The target is the signal transduction histidine kinase subgroup 3 dimerisation and phosphoacceptor domain-containing protein from Pseudoclavibacter terrae.

Target sequence: MRFAGDLHDIQGHTLHVIKLKAALAHRLVRTDPDQAVSELEDIRQLTSHTIEETRTLAYARRRLNLPAELENAKRLCQAAGIDVTTEVADGSGTNPHELLAQVLREATTNLLRHASPAHVTITAGPDRLEITNDGVSGERAPLRGLARLRERLEASGGTLSVRHAPPTFTVAARIHPPLASTPAGTEQ

Starting minibinder sequence: HRFRDFFRRLGELSDDDADLFLFFRRELTKVARVIRRDSPDGENSRVLRRLVPEILELFEELFEIVSQ

Structure prediction before any mutation:
Amino acid sequence: MRFAGDLHDIQGHTLHVIKLKAALAHRLVRTDPDQAVSELEDIRQLTSHTIEETRTLAYARRRLNLPAELENAKRLCQAAGIDVTTEVADGSGTNPHELLAQVLREATTNLLRHASPAHVTITAGPDRLEITNDGVSGERAPLRGLARLRERLEASGGTLSVRHAPPTFTVAARIHPPLASTPAGTEQ
Amino acid sequence: HRFRDFFRRLGELSDDDADLFLFFRRELTKVARVIRRDSPDGENSRVLRRLVPEILELFEELFEIVSQ
């Protein structure tokens, strides 16, 4: 099973143990320094292990492509009981930009973490990606990962938009095609 | 400058990952403060003075990997 996710999803148990040990070391450093040393030694060892595992996964992710991320998103949503519809343009010689795969990964993580969807629709083409889920309340949360991806897409001439229209939430991303179109006044 | 880069990179992470790195940095900073204020004597004090910076370097390395 291959997960596309953040550090919490990959290393969650180990990071929780490290968090508890850091709090314990802080409480003990004055009153039981031998135990504080032991807890910090454990943290060092666990952190080094986490770095090694995270590097391995980050290296594998340099080769991620949109078809692989689509399969992963479908698998995760289905395991959560979510009805997923995918509409994928034929991949005849077109390799979607890596940033679109990263948008899908981030959007999938967000909907599994922050929404209660019954349905997810994913539309993917050679230069665009759109993800819509239901189960969204009127409450807004900061989406720092998507904001960073917007900056990266815009630096490459693309766009990322987010529409929060309860009960739905939509993430839409496009890479800038080489064909120069005049975008004045057109819906995007 | 380093502080500003840290917060910029935190914006690249999920909220849970950002909270994790903030928590770890804060707790280790607290330990380092206690070590500096209390006693310079003793084997445990010397070990802690070496160990805490080593762990902070490891967390910065992990942060670099995750925030790329």

All structures and binding effects described here are computed predictions, and none has been measured.

## Variant 1: L51F

The binder substitution L51F ranks far lower than the starting design. On helix 3, L51 rests against target L40, E41 and R44, whereas with phenylalanine there is no reliable model of the complex. A rigid aromatic ring may be too bulky for this site. The starting design remains the running best.

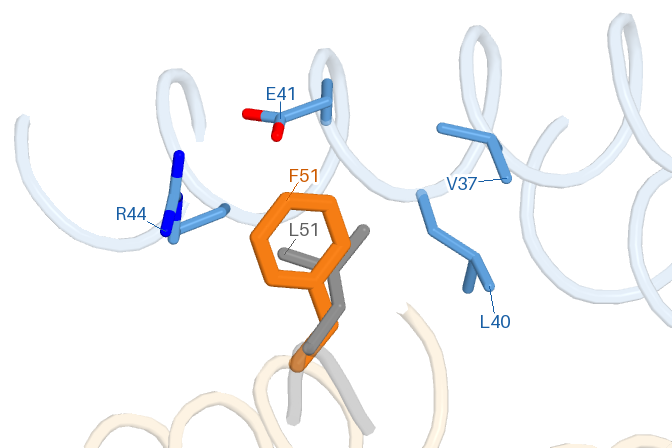
L51F laid onto the earlier pose near target V37, L40, E41 and R44, with the old side chain gray, the new one orange and target residues blue. Each close-up shows one of several predicted models, with close polar atoms joined by dashes; only those that persist from model to model count as bonds in the text.

## Variant 2: F23R and I65L

With F23R and I65L, the modelled interaction gets weaker. F23, on binder helix 2, lies against target K19 and A23. Arginine keeps only the K19 contact and brings two positive charges together, a plausible cost. On helix 3, L65 retains target T54 and R55 and adds I51. The pose also shifts, so the cause is uncertain, and neither substitution is kept.

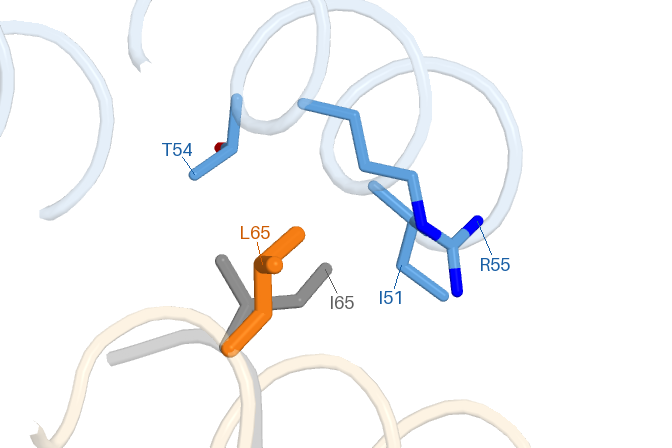
I65L near target I51, T54 and R55, with the old binder laid onto the new pose.

## Variant 3: E12Q

E12Q is predicted to be neutral. Neither glutamate nor glutamine makes a persistent target contact from this position on binder helix 1, which may explain why removing the charge matters little. The running best is unchanged.

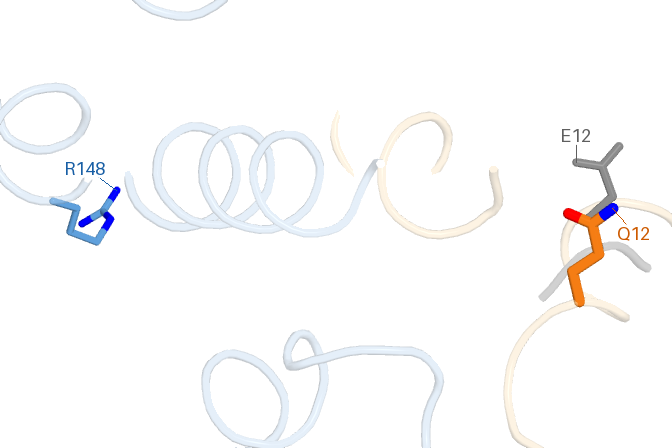
E12Q shown with target R148.

## Variant 4: E27T and L28Y

Together, E27T and L28Y on helix 2 rank far lower. Binder E27 touches target A22 and hydrogen-bonds to H26, while the shorter threonine touches both without forming that bond. Binder L28 only grazes target L40, and tyrosine presses against it. The missing bond or the added bulk could be responsible, and both substitutions are discarded.

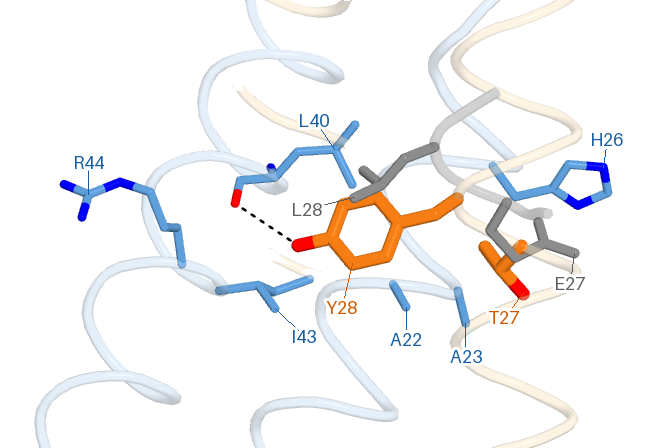
E27T and L28Y among target A22, A23, H26, L40, I43 and R44.

## Variant 5: G11E

G11E leaves the modelled interaction about as strong as before. This helix 1 position has no lasting target contact with either residue. Elsewhere, binder D17 loses its hydrogen bond to the backbone of target H8, and binder F21 leaves target L7, suggesting that these contacts are dispensable. G11 is retained.

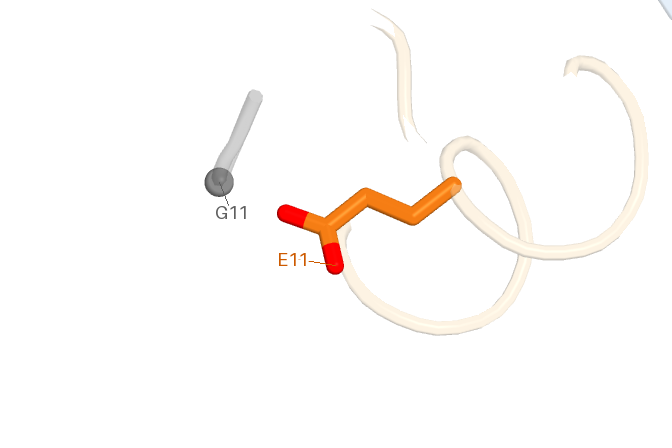
G11E with the old binder laid onto the new pose and no target residue close enough to draw.

## Variant 6: G11I and F24Y

The pair G11I and F24Y is predicted to be deleterious. Binder position 11 still makes no steady contact. On helix 2, F24 touches target I18, and tyrosine extends this to L15 and K19 while hydrogen-bonding to the L15 backbone. These gains do not explain the decline, although burying a polar hydroxyl can cost more than its hydrogen bond repays. Neither substitution is carried forward.

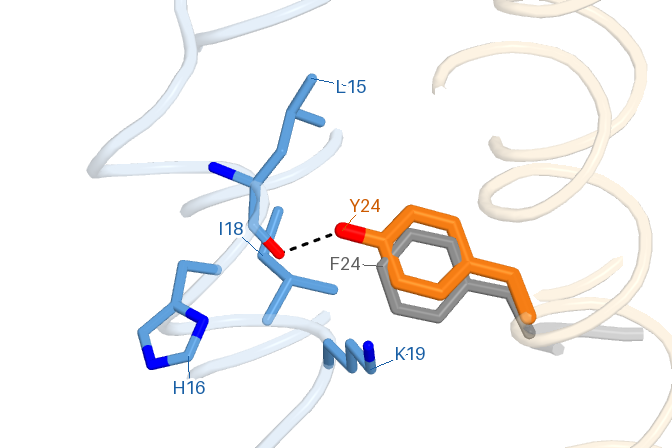
F24Y beside target L15, H16, I18 and K19.

## Variant 7: D17Y and L58M

D17Y with L58M ranks level with the running best. On helix 2, tyrosine removes an unfavorable charge pairing with target D6 and lies against target H8 and L15, but gives up the aspartate's hydrogen bonds to the target's L7 and H8 backbone. On helix 3, methionine preserves leucine's contacts with target R44, T47 and I51 and adds S48. Gains and losses may cancel, and the pair is not adopted.

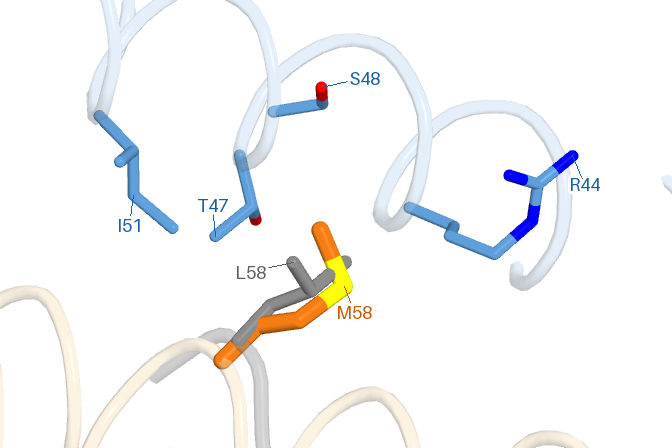
L58M with target R44, T47, S48 and I51.

## Variant 8: E12N and L62F

E12N and L62F make the modelled interaction stronger. Binder position 12 remains without a steady contact. On helix 3, L62 touches target L7, T50, I51 and T54, whereas phenylalanine keeps T50 and I51 and reaches Q11 and L15. The pose shifts, bringing binder E27, L28 and V31 against target H26, L40 and A25, respectively.

The ring plausibly fills this partly nonpolar site better, although neither substitution is tested alone. Both enter the new running best.

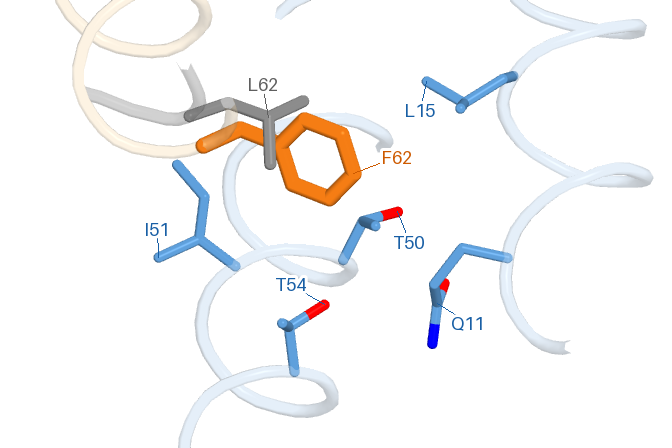
L62F among target Q11, L15, T50, I51 and T54, with the old binder laid onto the new pose.

## Variant 9: G42S and S45G

Combining G42S and S45G lowers the ranking. Neither binder position engages the target consistently, before or after, so contacts offer no explanation. Glycine often suits loops, where position 42 sits, and destabilizes helices, where position 45 sits, so the cost may lie in the binder's fold. The running best stands.

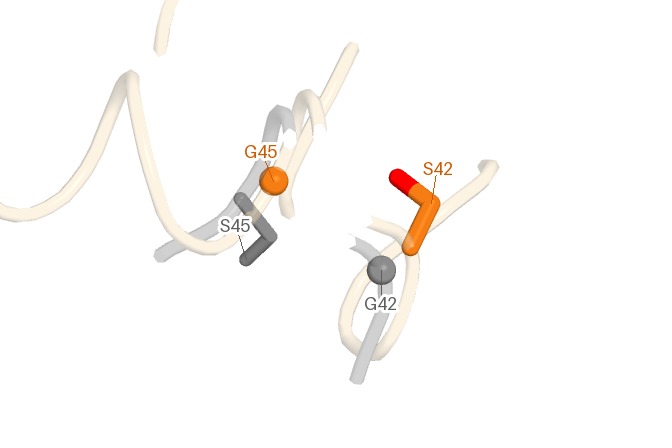
G42S and S45G, with no target residue close enough to draw.

## Variant 10: E54Q

E54Q is predicted to be strongly deleterious. E54, on binder helix 3, both touches target R44 and forms a salt bridge with it. Glutamine has nearly the same shape and still touches the arginine, but lacks the negative charge. This comparison points to the charge pair as an important part of the interface, and E54 stays.

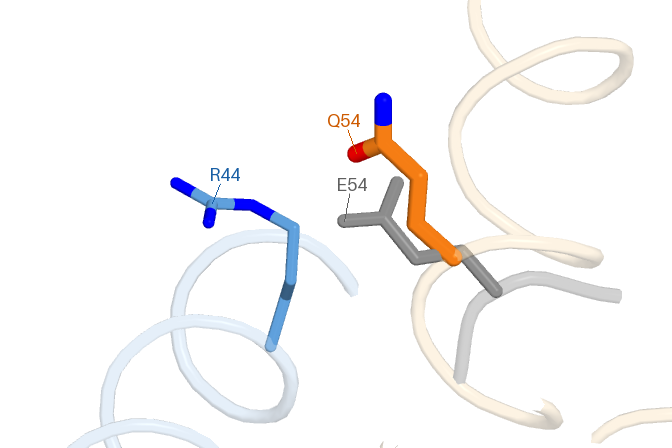
E54Q beside target R44.

## Variant 11: L51R

With L51R, the modelled interaction gets much weaker. The leucine's contacts with target L40, E41 and R44 give way to a complex that cannot be placed with confidence. Arginine brings a charge near nonpolar L40 and positive R44 on the target. Since phenylalanine also fares poorly, the site seems to need a compact aliphatic side chain. L51 is kept.

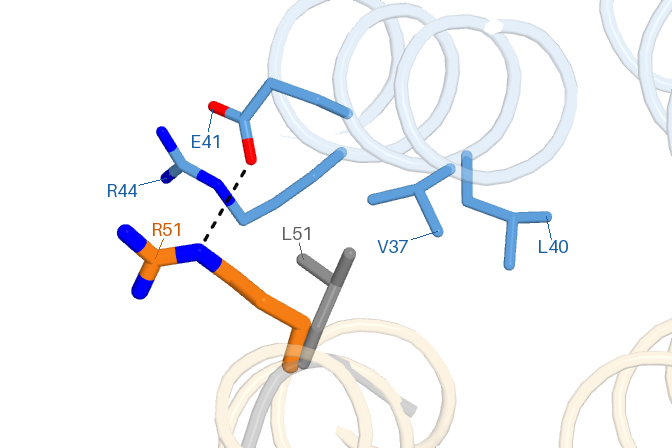
L51R near target V37, L40, E41 and R44.

## Variant 12: K30Q and V47L

K30Q and V47L have little predicted effect. On helix 2, glutamine maintains lysine's contact with target H26 and removes a positive charge near target R30. On helix 3, valine brushes target V37 and E41, and leucine brushes only V37. Both positions appear peripheral, and the running best does not change.

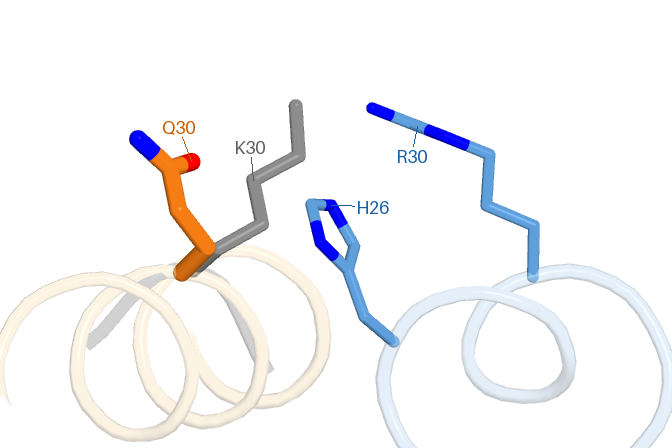
K30Q beside target H26 and R30.

## Variant 13: D16G

D16G ranks far below the running best, although neither residue holds a steady target contact in this pose. Changes appear elsewhere: binder F24, E27 and L28 lose contact with target K19, H26 and L40, respectively, while a few other contacts form. Glycine may loosen the beginning of helix 2 and disturb its seating. D16 is retained.

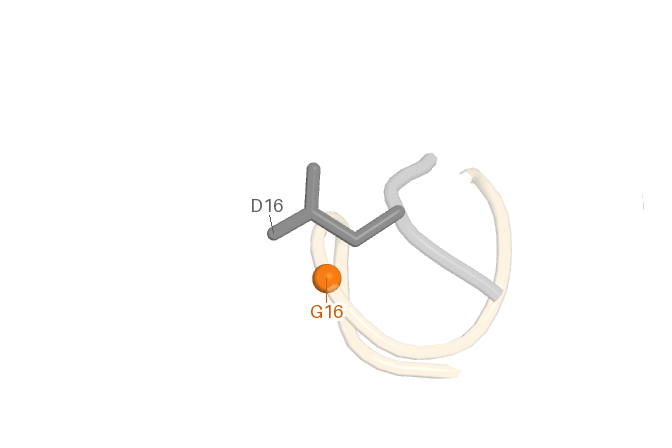
D16G, with no target residue close enough to draw.

## Variant 14: L58F and S67G

The modelled interaction weakens with L58F and S67G. Phenylalanine meets the same target residues as leucine, namely T47, S48 and I51, while glycine loses serine's faint contact with target M1. Binder I65 also parts from target R55. Either the ring's bulk or a more flexible end to helix 3 might be the cause, and neither substitution is kept.

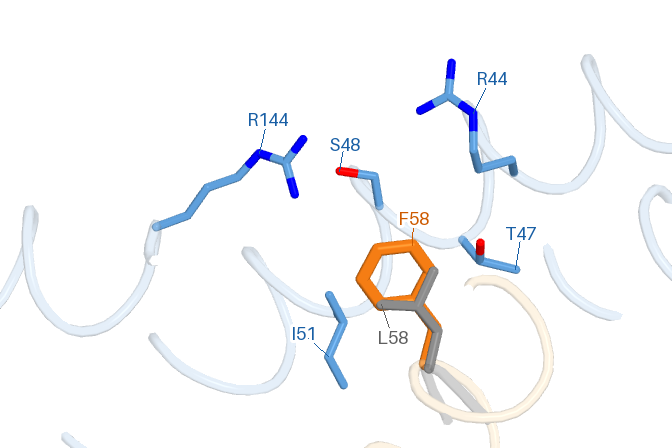
L58F near target R44, T47, S48, I51 and R144, with the old binder laid onto the new pose.

## Variant 15: L28A

L28A is predicted to be beneficial. Alanine gives up leucine's contact with target L40, but its neighbors on helix 2 rearrange. Binder D19 gains a salt bridge with target K19, binder L20 reaches target I18, and binder F24 moves from target I18 and K19 to I43. On helix 3, binder I55 loses target L40.

A smaller side chain may let helix 2 settle more favorably, which would also fit the poor showing of the variant containing L28Y. This design becomes the running best.

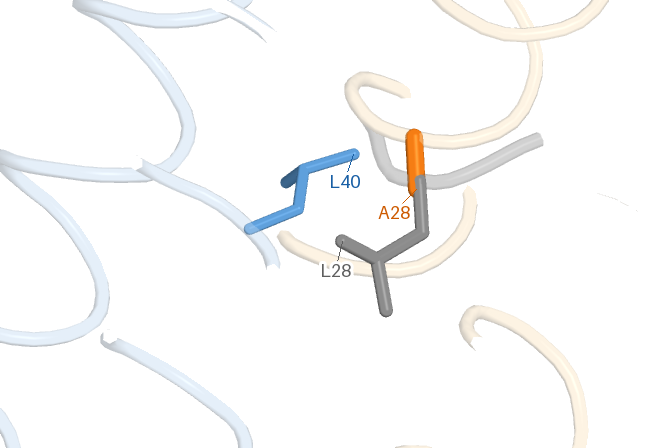
L28A beside target L40.

## The resulting design

The best design overall carries E12N, L28A and L62F. It ranks far higher than the start, and its interface is predicted with confidence.

Final sequence: HRFRDFFRRLGNLSDDDADLFLFFRREATKVARVIRRDSPDGENSRVLRRLVPEILELFEEFFEIVSQ

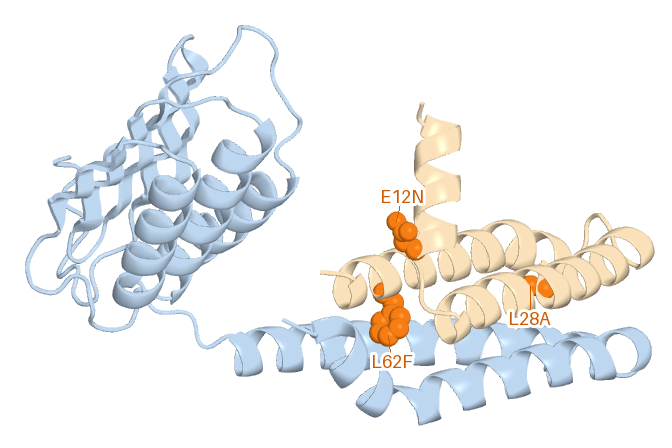
The whole final complex, with the target pale blue, the binder pale orange and side chains that differ from the start as orange spheres.

## What the predictions favor

The predictions favor a nonpolar face on binder helices 2 and 3, laid along the target's helices. The clearest requirements are leucine at binder position 51, against target L40, E41 and R44, and a negative charge at position 54, paired with target R44. Phenylalanine at position 62, near target Q11, L15, T50, I51 and T54, is also favored, though it is tested only alongside E12N. Binder I55, L58, F59 and I65 complete this stretch.

On helix 2, a small residue is preferred at position 28, with L20, F23, F24 and V31 providing nonpolar contacts. Acidic side chains supply the polar links: binder D19 to target K19, E27 to target H26 and, on helix 3, E61 to target R55. Their individual contributions are untested.

The substitutions to avoid are an aromatic or positively charged residue at binder position 51, loss of the charge at 54, and glycine at 16. Paired substitutions also suggest caution with arginine at 23, tyrosine at 24 or 28, threonine at 27, phenylalanine at 58, and new glycines in helix 3. For this target, additional contacts alone do not ensure stronger predicted binding.